Nanobody design against a bacterial immunity MXAN-0049 domain-containing protein

The starting design was a 117-residue nanobody set against a largely loop-built surface of its target, a bacterial immunity MXAN-0049 domain-containing protein. All structures and binding outcomes here were predicted from modeled complexes, and none was measured.

Target sequence: MDFERDFELFDGISRASDSSADAYFEMDEDFPDDIRTEDFIVELTSLLVVSERTRQTLDAIGMKNNEFLPVTILNHKGRKEKGPFHILHQVTLQDCIDFEKTVCERNAFDPDLLSSISQFVLDERRIDPEVSLFRPRYFPYAPMFREDLVEKIRSAGLTGIKFTDPSLFKY

Starting binder sequence: QLQLVESGGGLVQAGGSMRLSCAASGFTSILVMGWHRQAPGKQRELVAKIQGDITNYDDSVKGRFTISRDNTKNTVYLQMNSLKVEDTAVYYCAALVYVSGRWINYWGQGTQVTVSS

Residues are numbered sequentially along each chain, not by an antibody scheme. Binder V32, L46, K49, A94 and L96 surrounded target F109, while binder H36 and W107 lay against target A108. Binder H36, K49 and N105 hydrogen-bonded to the backbone of this target loop, and N105 also to target S115. Elsewhere in the binder's CDR3, Y98 met target T45, R102 met target Y171, and W103 rested on target Y141 with a backbone hydrogen bond to target Y171.

1. The binder was changed by L96→G in CDR3, with no net effect on predicted binding. Glycine gave up leucine's packing against target N107 and F109, but binder W103 left target Y141 and took up both contacts, which may have compensated. The edit was not kept.

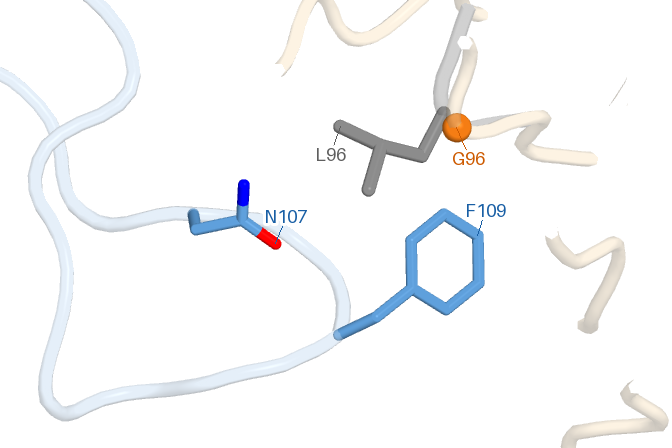
Binder L96→G beside target N107 and F109, with the old side chain in gray, the new in orange and target residues in blue. Dashes in these pictures mark polar contacts in a single prediction; only those that persist from model to model count as bonds in the text.

2. For R102→Y in CDR3, the prediction was essentially unchanged binding. Tyrosine retained the contact with target Y171 and added target F139 and F169. The extra aromatic contacts brought no evident benefit, and the starting design remained the best design so far.

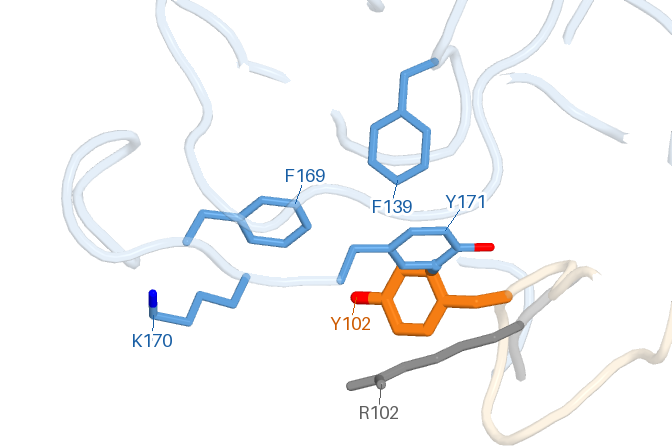
Binder R102→Y with target F139, F169, K170 and Y171.

3. With L96→F in place, predicted binding rose sharply. Phenylalanine kept target N107 and F109 and also reached target F7, suggesting that its ring filled this aromatic neighborhood better than leucine. Binder S29, L31 and H36 gained contacts with target F3, E4 and F109, respectively. This variant became the best design so far.

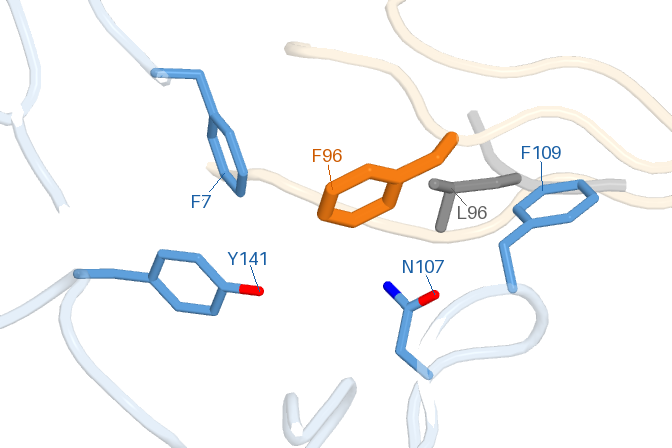
Binder L96→F with target F7, N107, F109 and Y141.

4. With S29→R in CDR1, the binder was expected to bind less tightly. Arginine kept serine's contact with target F3 and added target L44, and binder N105 regained a hydrogen bond to target S115. These gains did not explain the decline, and S29 stayed.

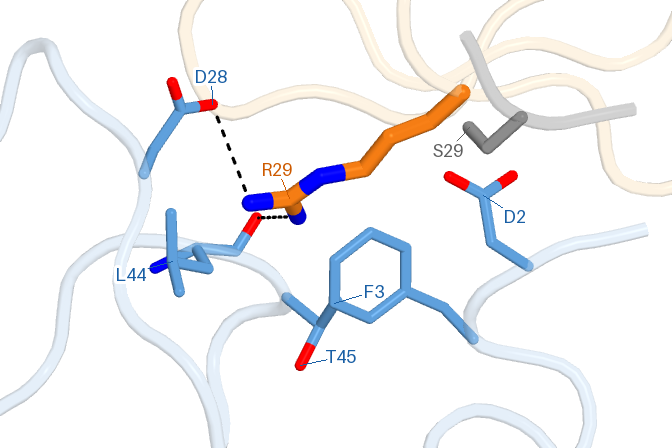
Binder S29→R with target F3, L44 and T45.

5. The variant carrying F96→Y plausibly bound much worse, as modeled. Tyrosine still lay against target N107 and F109 but lost target F7. Its only addition is a hydroxyl, which may have been hard to fit or to bury without a hydrogen-bond partner. F96 was retained.

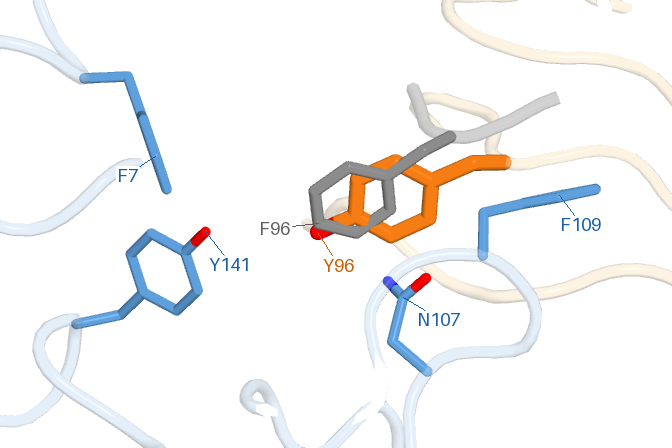
Binder F96→Y with target F7, N107, F109 and Y141.

6. According to the structural model, S29→R together with F96→L decreased binding. Arginine kept target F3, but leucine no longer reached target F7, and binder L31 lost target E4. Hydrogen bonds regained by binder N105 apparently did not compensate. The direction agreed with the earlier single edits at both positions, and neither edit was kept.

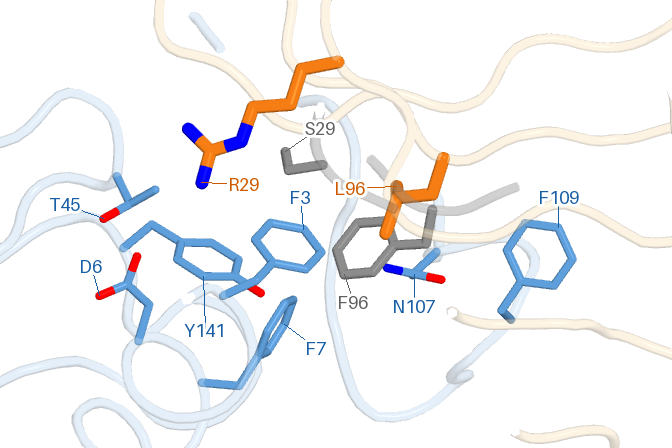
Binder S29→R and F96→L with target F3, F7, N107 and F109.

7. The edit G34→L was made in CDR1, and predicted binding was impaired. Glycine had only grazed target F109, whereas leucine pressed against target F109 and D110 in a different binding pose. The added bulk probably occupied room that the target loop needed. G34 stayed.

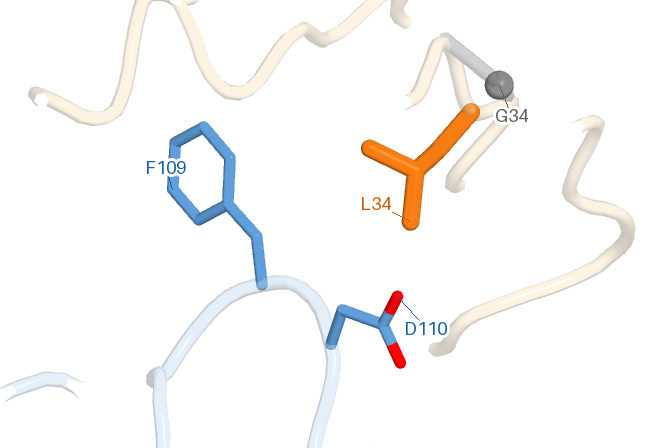
Binder G34→L with target F109 and D110, the old binder laid onto the new pose.

8. For Y98→V with W103→Y, both in CDR3, the prediction was enhanced binding. Both old rings had touched target F3, and W103 also target F7. Valine only brushed target T45, while Y103 lay against target F139, Y141 and Y171 and made backbone-to-backbone hydrogen bonds with target S116 and Y171. The smaller residues may have let CDR3 settle closer, though neither edit could be credited alone. Both joined F96 in the best design so far.

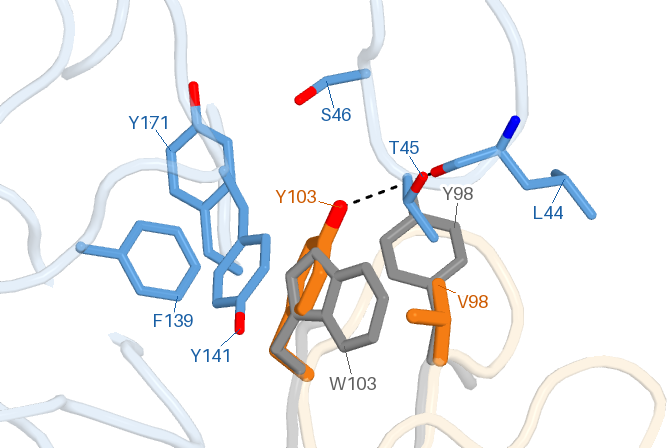
Binder Y98→V and W103→Y with target T45, F139, Y141 and Y171, the old binder laid onto the new pose.

9. With L31→V in CDR1 and F96→T in place, predicted binding fell steeply. Valine lost leucine's contact with target Y141. Threonine kept only target F109, where phenylalanine had by now also touched target N107, S115 and Y141. Shortening both side chains probably left the interface underfilled, although their shares could not be separated. Both edits were dropped.

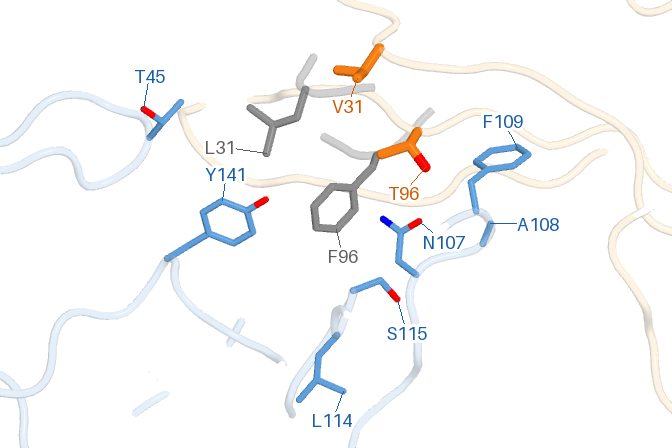
Binder L31→V and F96→T with target N107, F109, S115 and Y141.

10. With N105→I in CDR3, the binder was expected to bind far less tightly. Asparagine had hydrogen-bonded to target S115 and the backbone of target R106 and A108, which an isoleucine side chain cannot do. The binder adopted another pose, with I105 only skimming target E26, V42, L44 and T45. N105, apparently a polar anchor, was retained.

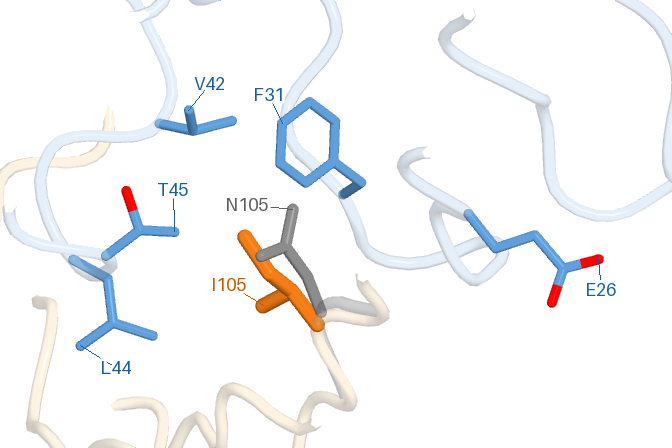
Binder N105→I with target E26, V42, L44 and T45, the old binder laid onto the new pose.

11. As modeled, the variant with I104→L in CDR3 plausibly bound about as well. A glancing contact with target S116 became fuller, and binder L31 gained target T45. The exchange between similar hydrophobic residues was not carried forward.

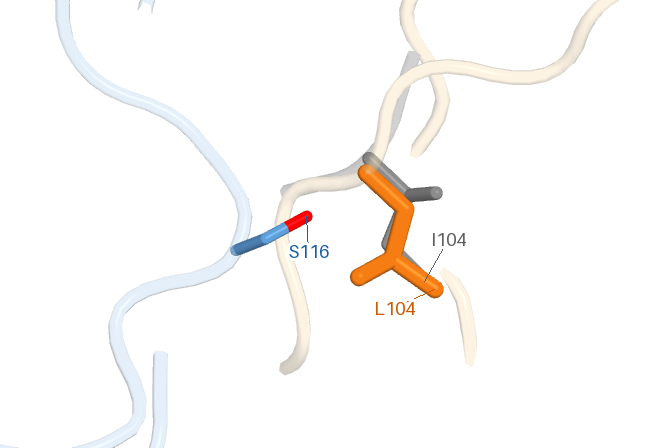
Binder I104→L with target S116.

12. In the structural model, R102→T left binding essentially unaffected. Threonine had no stable target contact, whereas arginine had rested on target K170 and Y171. Taken with the tyrosine variant, this suggested that the side chain here contributed little. R102 stayed.

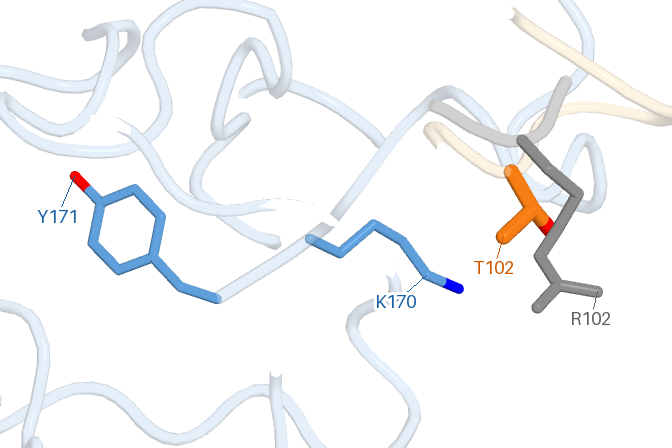
Binder R102→T with target K170 and Y171.

13. The binder was changed by Y103→M, and weaker predicted binding followed. Methionine touched target T45 and Y141 and kept a backbone hydrogen bond to target Y171. It lost the packing against target F139 and Y171 and the bond to target S116, while binder F96 lost target Y141. A flexible chain seemed a poor substitute for the ring, and Y103 stayed.

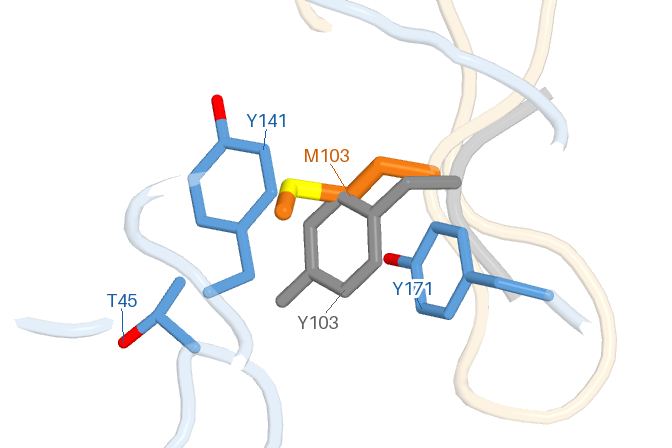
Binder Y103→M with target T45, Y141 and Y171, the old binder laid onto the new pose.

14. For G34→L, now on the design carrying V98 and Y103, the prediction was greatly reduced binding. Glycine had again just touched target F109, but the variant could not be placed reliably, so its contacts were unknown. Crowding of the target loop remained a reasonable inference, and the edit was discarded.

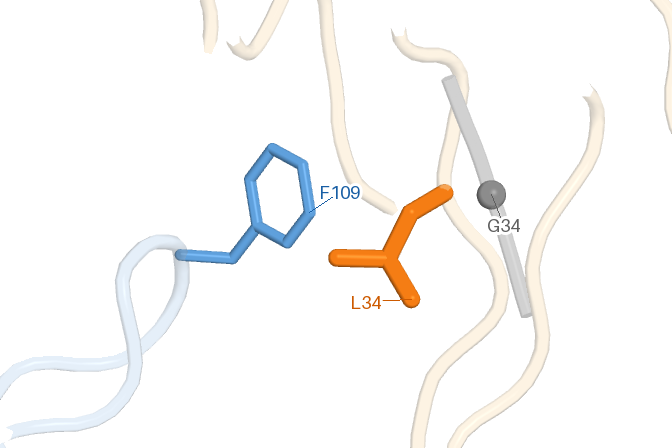
Binder G34→L with target F109.

15. With V32→K in CDR1 and G101→D in CDR3, predicted binding fell. Lysine kept valine's contact with target F109 and formed a salt bridge with target D110, while binder position 101 stayed at the fringe of target K170 and Y171. Placing a charge beside the F109 ring may have cost more than the salt bridge returned. Neither edit was kept.

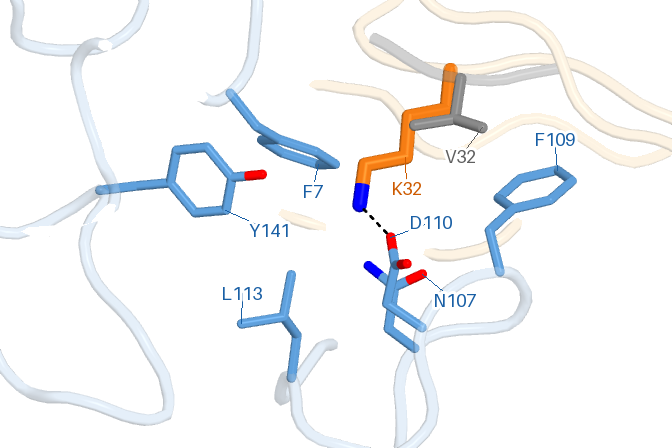
Binder V32→K with target N107, F109 and D110.

16. With L31→I and G101→D, the binder was expected to bind about as tightly. Isoleucine preserved the contact with target Y141 and added target T45, while aspartate again scarcely met the target. This pointed to V32→K as the likelier cause of the preceding loss, without isolating it. The best design so far was unchanged.

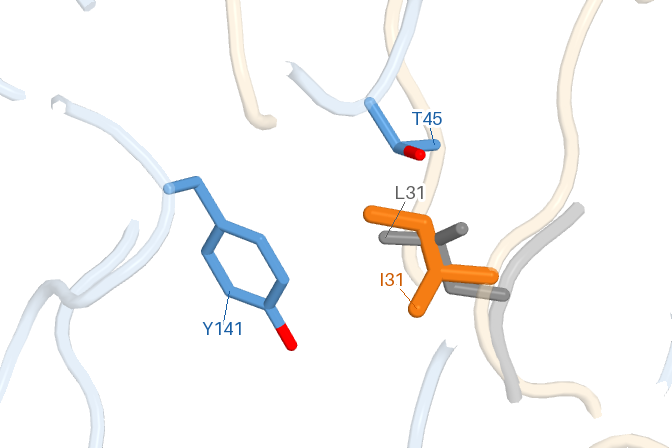
Binder L31→I with target T45 and Y141.

17. The variant with N105→D plausibly bound better, going by the prediction. Aspartate kept the hydrogen bonds to target S115 and the A108 backbone, and traded the one to the target R106 backbone for one to target N107. Binder F96 also gained target L113. A carboxylate of nearly the same shape may have been a stronger acceptor for these donors. The edit was carried forward.

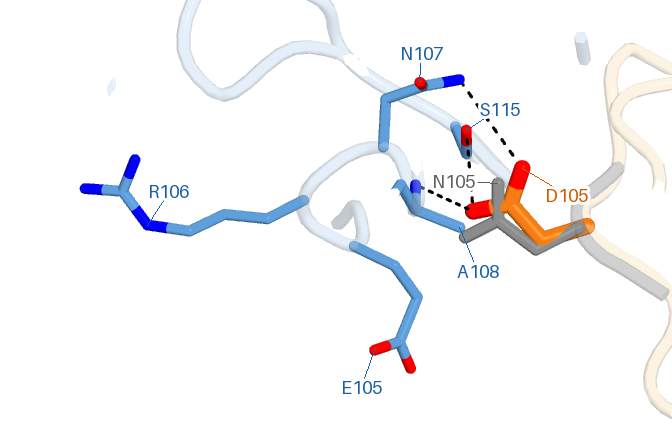
Binder N105→D with target R106, N107, A108 and S115.

18. According to the structural model, Y103→N greatly decreased binding. Asparagine kept target Y141 and a backbone hydrogen bond to target Y171, but lost the packing against target F139 and Y171 and the bond to target S116. The pose shifted, separating binder Q51 and I54 from target F7 and binder F96 from target L113. A small polar residue probably could not cover this aromatic patch, and Y103 stayed.

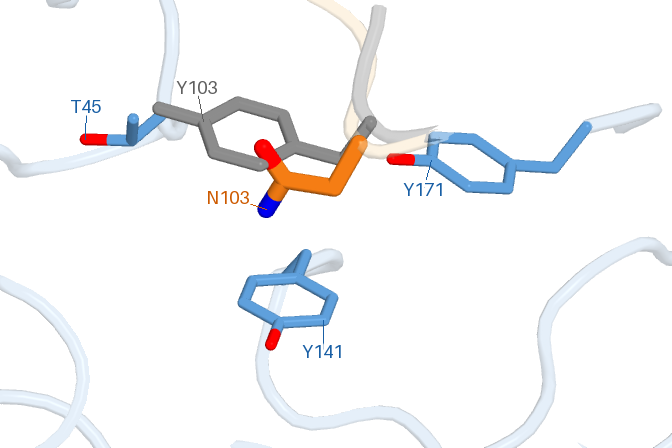
Binder Y103→N with target T45, Y141 and Y171, the old binder laid onto the new pose.

The best design overall was variant 17, carrying L96→F, Y98→V, W103→Y and N105→D. It was predicted to bind far better than the starting design, with a confidently modeled interface.

Final binder sequence: QLQLVESGGGLVQAGGSMRLSCAASGFTSILVMGWHRQAPGKQRELVAKIQGDITNYDDSVKGRFTISRDNTKNTVYLQMNSLKVEDTAVYYCAAFVVVSGRYIDYWGQGTQVTVSS

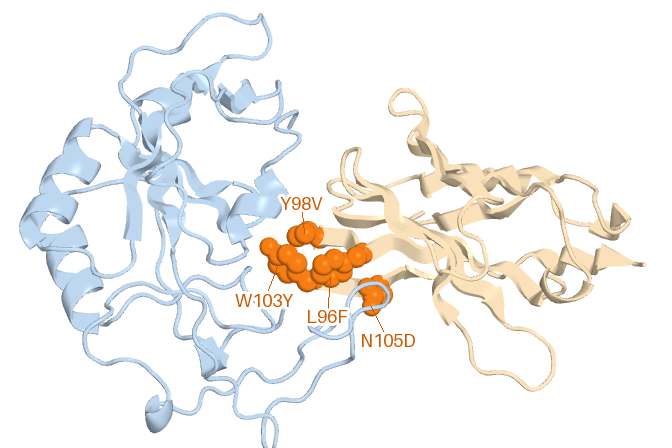
The final complex, with the target in pale blue, the binder in pale orange and side chains that differ from the start as orange spheres.

The predictions favored a binder that enclosed target A108 and F109, using V32, H36, L46, K49, A94 and W107, with phenylalanine at position 96 and glycine leaving room at 34. They favored a small hydrogen-bond acceptor at binder position 105, aspartate above asparagine, facing target N107, A108 and S115. Tyrosine at binder position 103, introduced alongside V98, best suited the aromatic patch of target F139, Y141 and Y171. Binder positions 102 and 104 tolerated the edits tried but gained nothing.

The predictions argued against tyrosine or a return to leucine at binder position 96, leucine at 34, isoleucine at 105, methionine or asparagine at 103, arginine at 29 and probably lysine at 32. Added contacts alone were an unreliable guide, and the preferred design combined close aromatic packing with hydrogen bonds matched to the target's loops.